Client: The target is a cytidine deaminase from Gammaproteobacteria, possibly just one domain of it: MIISKPQPPMIELAYEMVQHAYAPYSGYRVGACVETEDGCLFGGCNVENLAFGSTMCAERNAIAAMIAAGKRTIRSMALVGSGDQLCFPCGACRQVMREFARPNVPIYLLDINKGHVQTAILDWLLPMPLEGFQKQKEQLTRTK

My starting design is a 93-residue minibinder: ESLLDRIMRLFRQGNPEGLIRVIFDNPGEANRDFRKNPDKKNKIRAYLGFYIIDFEESEYAGILREAFRKYPDEVRDFLLDMGFAEVLRELEN

The predicted pose of the binder on its target:
Amino acid sequence: MIISKPQPPMIELAYEMVQHAYAPYSGYRVGACVETEDGCLFGGCNVENLAFGSTMCAERNAIAAMIAAGKRTIRSMALVGSGDQLCFPCGACRQVMREFARPNVPIYLLDINKGHVQTAILDWLLPMPLEGFQKQKEQLTRTK
Amino acid sequence: ESLLDRIMRLFRQGNPEGLIRVIFDNPGEANRDFRKNPDKKNKIRAYLGFYIIDFEESEYAGILREAFRKYPDEVRDFLLDMGFAEVLRELEN
């Protein structure tokens, strides 16, 4: 079974969002692109705040744009990080994504500096019901 | 149309085979163009990664093997500069 791969417009929008990120405190810029089930794309970038609890992550900003446009369902997401390692969404952002996505939604993870790429499945990253997070696979890349 | 313009056109068309062929027919020139254009480099690197990082199963492995035979040093430099060291290790095996 072949898992889908990100189309160029997703990569372009997520990459553009990295350039717009406001990250003066950490220096870690993140760009996100959400694809809706009907093929629309929405971007978001992180907006840091000196008060950490007020920081807005790229994923949530992209989802907010999707919702503001009247769309509700995520088909896929791309997440681009500016560090030396792949940028995985934090737990809060995973929960926000799950509100609007099926468990099997692919998340395309990209790393600007090292060129790493990986596909993760939302269900593997999200804290599961009261049992906690399911065993996370060593490898989040689609391998077949 | 310049090499870099052709690369970006094939990328935007979503034509991974055409993109891979153009790059690996011209690995030295492509690498030099990407050094001068880091934003474009990063987009192409990301796109390529999804098609070649799982090299053993990649339908494009034959293109890379032929290019490596024909231009071994340029392909090596390209793969290392783009962050595809694991792909290079597979080619060298």

Where do the two meet?

Consultant: The binder's helix 4 lies across the target's P8, I11, E12 and Y15, its strand residues Y108, L110 and V117, and the loops around K5 and I112. Helix 1 also reaches target P8, I11 and E12. All structures here are computed, and each change in binding reflects how a model rates the variant's interface, with nothing measured.

Client: What does K43S do in helix 4?

Consultant: It is expected to enhance affinity. Binder K43 forms a salt bridge with target E12, whereas serine only grazes target I11, E12 and Y15. Binder R12 already pairs with that glutamate, so a second long, charged side chain may be unnecessary. This becomes the best design so far, and later variants build on it.

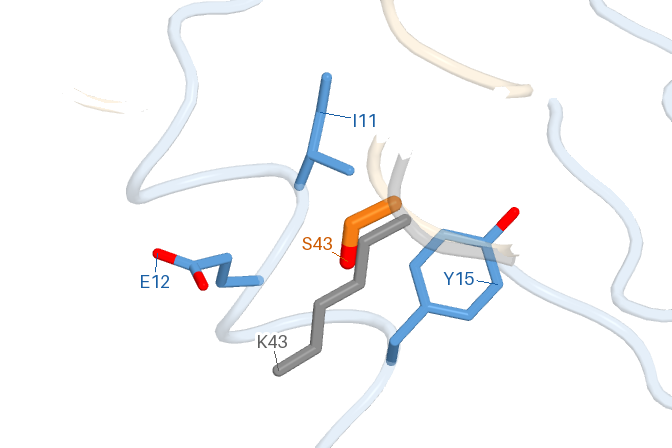
K43S beside target I11, E12 and Y15, with the old side chain gray, the new one orange and target residues blue. Each close-up shows one of several predicted models, with close polar atoms joined by dashes; the text goes by what most predictions agree on, which may be fewer bonds.

Client: What about R12E in helix 1 with N42Y in helix 4?

Consultant: Predicted affinity is much lower. The salt bridge to target E12 disappears, and the new glutamate may be repelled by it. The tyrosine keeps asparagine's contact with target Y15 and adds I112, but binder A46 leaves target L110. Either substitution could be responsible.

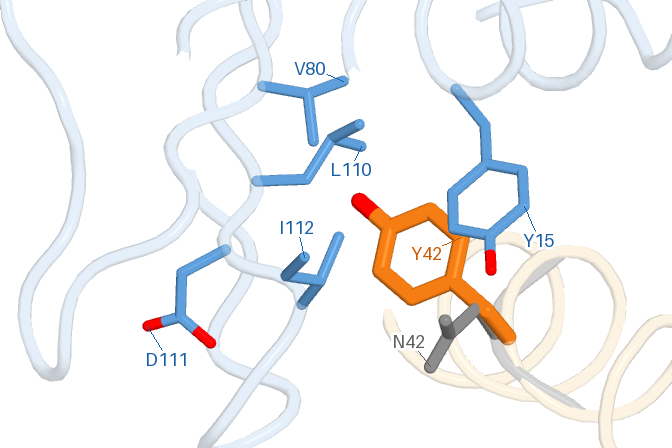
N42Y near target Y15, L110 and I112.

Client: And R45L, also in helix 4?

Consultant: It is predicted to be neutral. Arginine hydrogen-bonds to the backbone of target I112 and rests against N113 and G115, while leucine just brushes G115. Binder A46 loses target L110, but binder N42 picks up the bond to I112, perhaps compensating. The best design so far keeps R45.

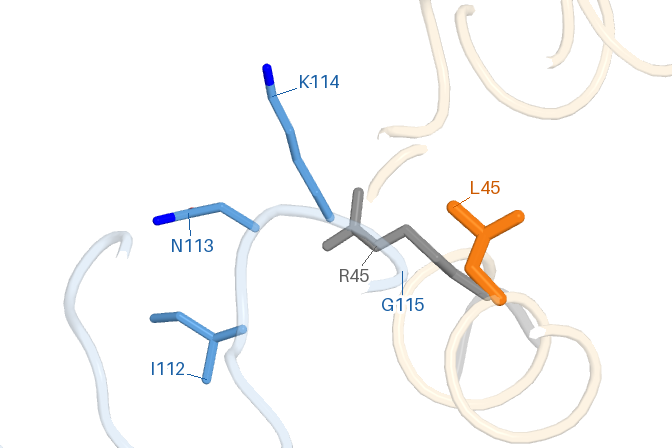
R45L beside the target loop from I112 to G115.

Client: How do N42E and G49L fare together in that helix?

Consultant: They are predicted to be strongly deleterious. Glutamate still meets target Y15, and leucine reaches target G115, H116 and V117, where glycine hardly grazes V117. However, binder A46 loses target L110 and binder F50 loses target K5. The added bulk may wedge the helix away, though the new charge could also matter.

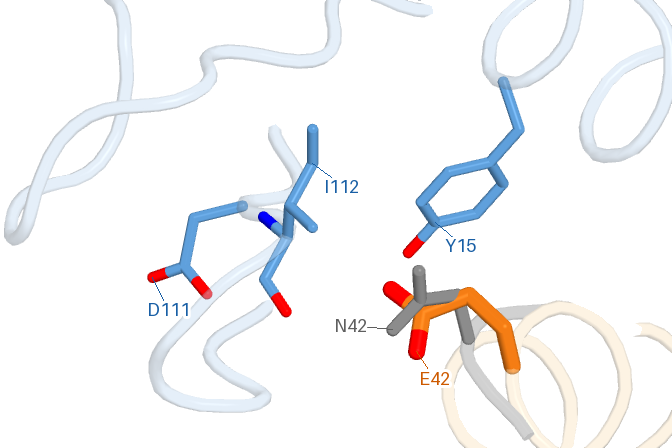
N42E near target Y15, D111 and I112.

Client: Suppose I combine R45K with F50Y, further along helix 4.

Consultant: The predicted effect is strongly negative. Lysine hydrogen-bonds to the backbone of target N113 instead of I112. Tyrosine keeps phenylalanine's contacts with target K5, P6, Y108, L110 and V117 and adds a hydrogen bond to the Q118 backbone, while binder I53 loses target V117. Fitting a hydroxyl into this largely hydrophobic patch may be costly, but its effect isn't separated from the lysine's.

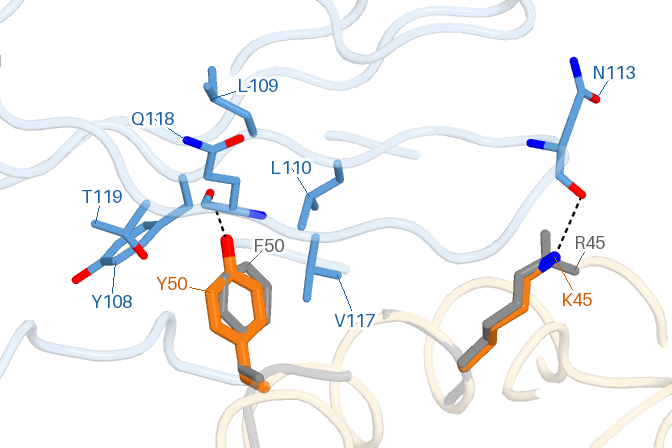
F50Y and R45K with target Y108, L110, N113, V117 and Q118.

Client: What happens with F11I in helix 1?

Consultant: It is expected to reduce affinity sharply. Binder F11 lies against target P8 and E12, and with isoleucine the model cannot place the binder reliably. A short, branched side chain probably cannot replace the ring's broad face against the proline.

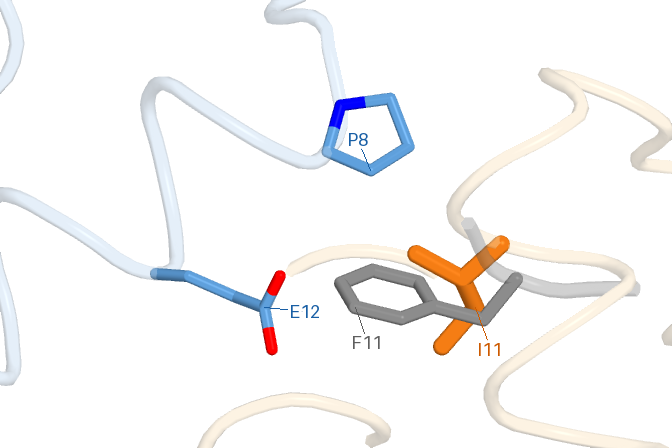
F11I near target P8 and E12, with the variant laid onto the earlier design's pose.

Client: What about R45T?

Consultant: That is predicted to be tolerated, with no real gain. Threonine gives up arginine's hold on the target's I112 loop and makes no lasting contact of its own. As with leucine, this suggests that arginine's hydrogen bond is dispensable. The best design so far is unchanged.

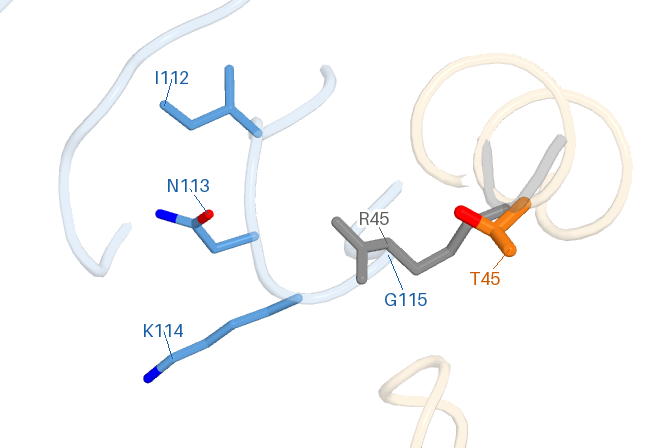
R45T beside target I112, N113, K114 and G115.

Client: And M8H with F11M, both in helix 1?

Consultant: The pair is predicted to be severely damaging. Binder M8 only skims target E12, while F11 covers P8 and E12. The variant's placement is too uncertain to describe new contacts. Losing the ring again is a plausible cause, though the histidine may contribute.

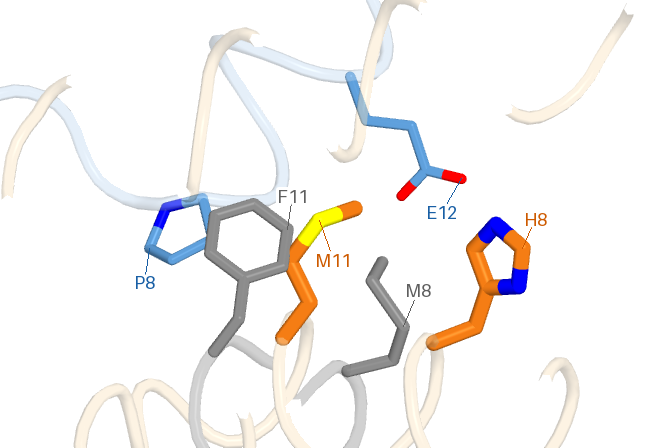
F11M and M8H near target P8 and E12.

Client: What if R45L comes with I53L, two turns along helix 4?

Consultant: Predicted affinity is much higher. L45 trades arginine's contacts for one with target K114, and L53 reaches target H116 as well as isoleucine's partner, V117. Binder A46 loses target L110, but helix 6 engages: binder D81 makes a backbone hydrogen bond with target K114, and the backbones of binder M82 and target G115 bond together.

Since R45L alone is predicted to be neutral, the gain points to I53L, by itself or in concert with L45. The leucines may let the target loop settle closer. This is now the best design so far, carrying K43S, R45L and I53L.

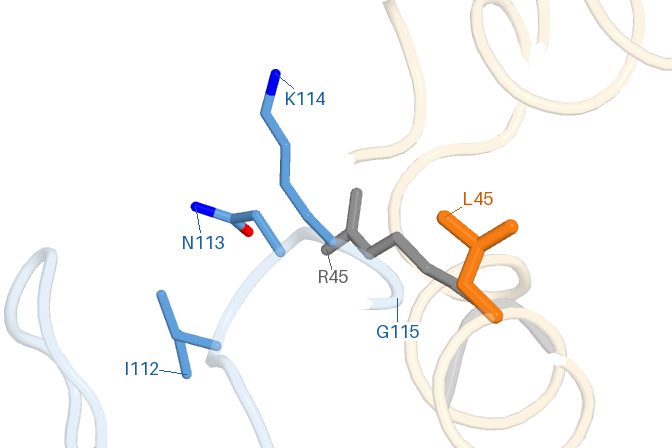
R45L against target I112, N113, K114 and G115.

Client: From there, how does R12K do with K41S in helix 4?

Consultant: The predicted effect is negative. Lysine preserves the salt bridge to target E12, and serine drops binder K41's faint touch on target N113. Further away, binder L53 loses target H116, and binder D81 and M82 lose their bonds to the loop. Keeping the charge at position 12 is apparently not enough, but either substitution could cause the shift.

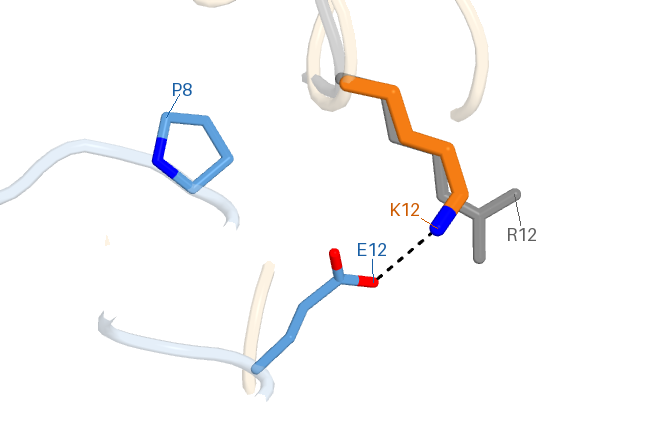
R12K near target P8 and E12.

Client: What about Y47F and F50N in helix 4?

Consultant: Together they are expected to reduce affinity greatly. Phenylalanine retains tyrosine's contacts with target P8 and I11. Asparagine gains a backbone hydrogen bond with target K5 and keeps V117, but leaves P6, Y108 and L110. The binder also loosens around target K114. A small polar group on that hydrophobic patch is the likelier cause, though it isn't isolated.

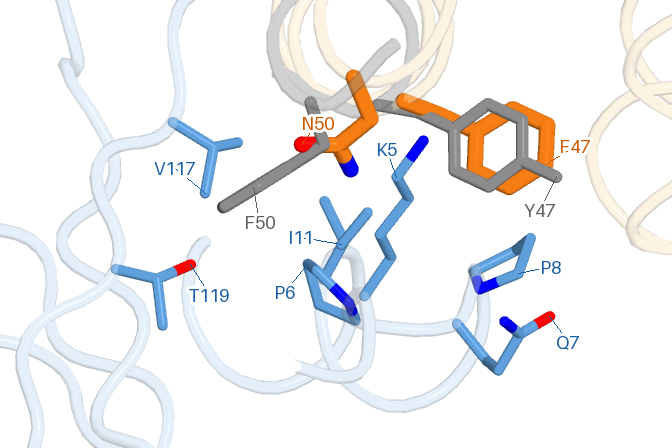
F50N and Y47F with target K5, P6, P8, I11 and V117.

Client: And L80W in helix 6 with F84Q in the loop after it?

Consultant: These are predicted to be highly deleterious. Tryptophan loses even leucine's light touch on target K114, and glutamine only skims target G115, where F84 lies snugly. Binder L45 and D81 let go of target K114, and L53 of H116. Glycine leaves the backbone exposed, so a flat ring may cover it better, although the bulky tryptophan could also disturb the fit.

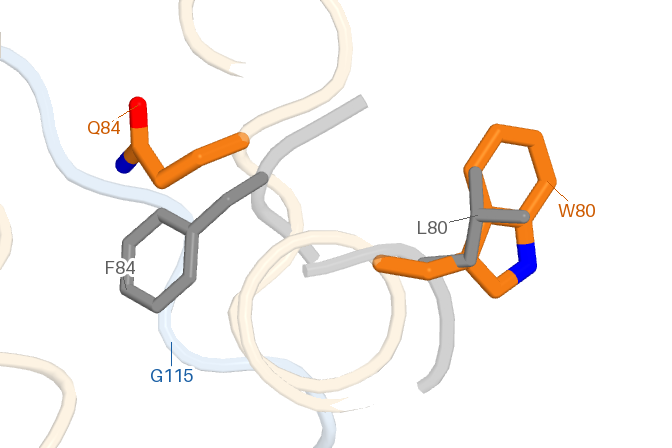
F84Q and L80W near target G115.

Client: How does Y47A with F84S come out?

Consultant: Predicted affinity falls steeply. Alanine loses tyrosine's contact with target P8 and scarcely reaches I11, while serine leaves G115. Binder F50 gains a backbone hydrogen bond with target K5, but neither it nor Y51 rests against that lysine any longer, and L45 loses target K114. Removing both rings probably leaves too little hydrophobic contact.

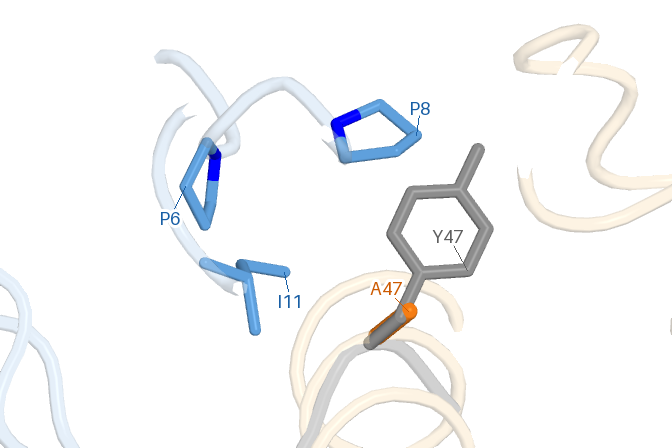
Y47A near target P6, P8 and I11.

Client: What about S43A with L64V in helix 5?

Consultant: The combination is predicted to be damaging. Alanine sits more firmly against target E12 and Y15 than serine does, and neither residue at 64 holds a contact with the target. Binder D81 loses its bond to target K114, but the local contacts don't explain why.

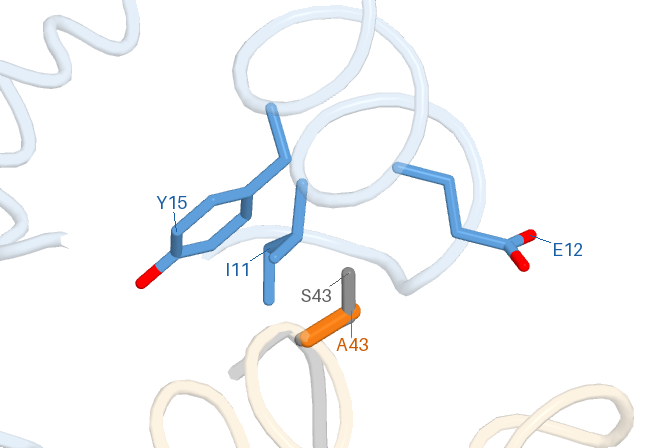
S43A beside target I11, E12 and Y15.

Client: Suppose both F50 and F84 become leucine, as F50L and F84L.

Consultant: The predicted effect is large and negative. L50 keeps target K5, P6 and V117 but misses Y108 and L110, and L84 loses G115. Binder L45 and L53 also lose their target contacts. Leucine is hydrophobic too, so reach and shape seem to matter in at least one of these places.

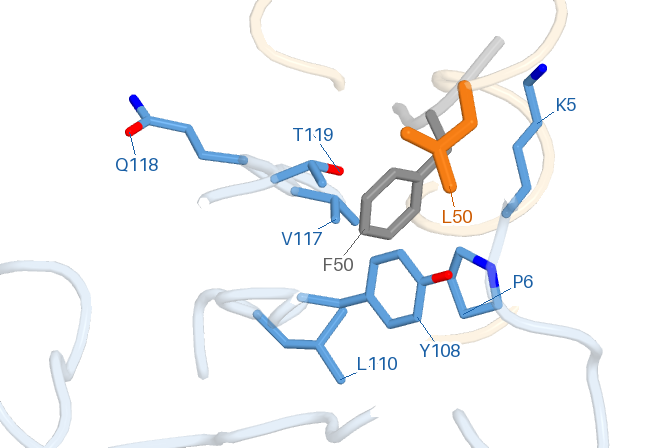
F50L with target K5, P6, Y108, L110 and V117.

Client: What does L45M do on its own?

Consultant: Predicted affinity is far lower. Leucine rests on target K114, while methionine only brushes G115. Binder L53 loses target H116, and D81 its bond to K114. Position 45 accepts different side chains in the earlier design, so this sensitivity may come with the closer fit around the loop.

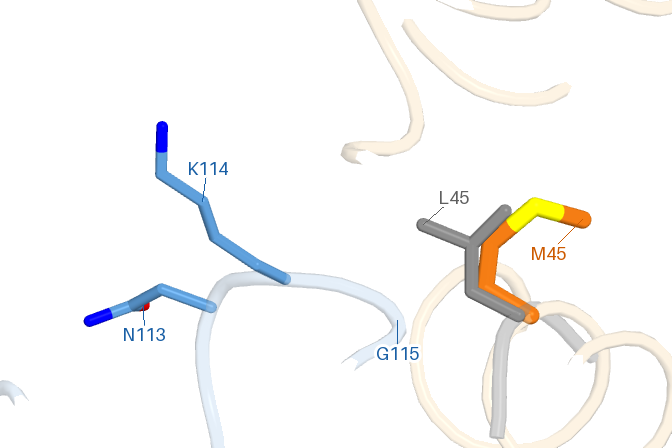
L45M beside target N113, K114 and G115.

Client: And N42F?

Consultant: It is predicted to be strongly deleterious. Phenylalanine keeps asparagine's contact with target Y15 and adds I112, yet binder L45 and D81 both lose target K114. A ring here may push the loop out of position, which would also fit the variant carrying N42Y.

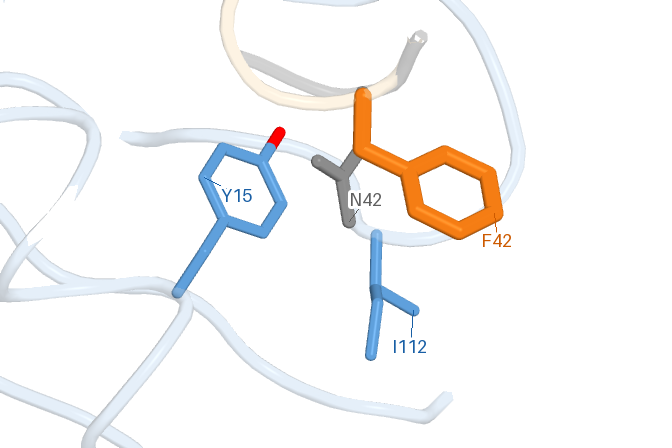
N42F near target Y15 and I112.

Client: What about F50M?

Consultant: That is expected to reduce affinity substantially. Like leucine, methionine holds target K5, P6 and V117 but misses Y108 and L110. Binder L53 loses target V117, and L45 and D81 lose K114. With no second substitution involved, this suggests that the ring's reach across the target's strands supports the neighbouring contacts too.

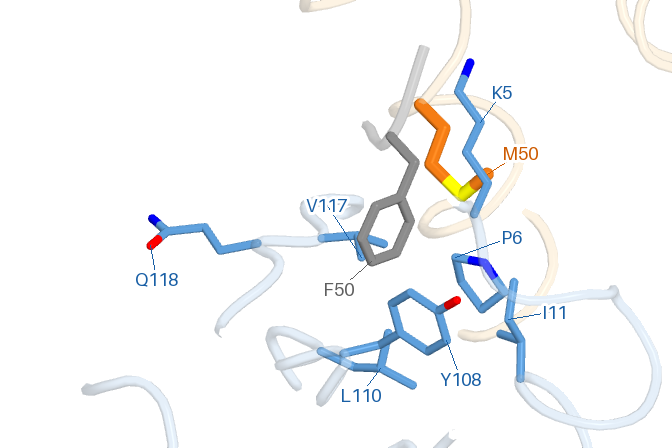
F50M with target K5, P6, Y108, L110 and V117.

Client: How does Y51I in helix 4 fare with D81M in helix 6?

Consultant: The pair is predicted to be very damaging. Tyrosine lies along target K5, which isoleucine hardly reaches. Methionine only grazes target K114, without D81's backbone hydrogen bond, and binder L53 loses target H116. A ring can cover lysine's hydrocarbon stem and an aspartate can complement its charge, so either loss could matter.

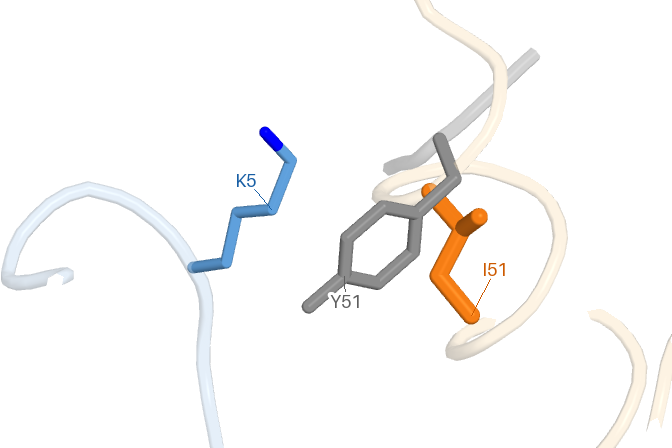
Y51I near target K5.

Client: Which design comes out best overall?

Consultant: The one with K43S, R45L and I53L. Its modelled interface is confident, and its predicted affinity is much higher than the starting design's: ESLLDRIMRLFRQGNPEGLIRVIFDNPGEANRDFRKNPDKKNSILAYLGFYILDFEESEYAGILREAFRKYPDEVRDFLLDMGFAEVLRELEN

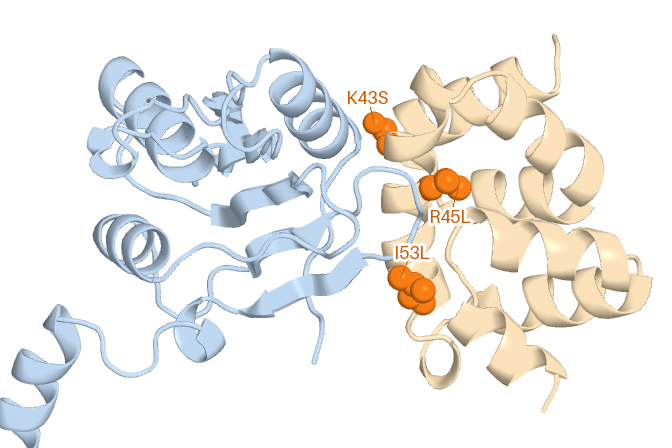
The whole final complex, with the target pale blue, the binder pale orange and the side chains that differ from the start as orange spheres.

Client: So what does this target want from a binder?

Consultant: The predictions favor phenylalanine at binder position 11, against target P8 and E12, and at 50, spanning target K5, P6, Y108, L110 and V117. They also favor leucines at 45 and 53, meeting target K114, H116 and V117, with binder D81 and M82 hydrogen-bonded to that loop. Near target E12 and Y15, they prefer serine at 43 and a modestly sized asparagine at 42.

Binder R12 for the salt bridge, D81, and the rings of Y47, Y51 and F84 look worth keeping, though that evidence comes only from paired substitutions. The predictions argue against replacing the rings at 11 or 50 with aliphatic side chains, putting a ring at 42, or using methionine at 45. Above all, they disfavor an extra local contact that comes at the expense of the fit along the target's K114 to V117 stretch.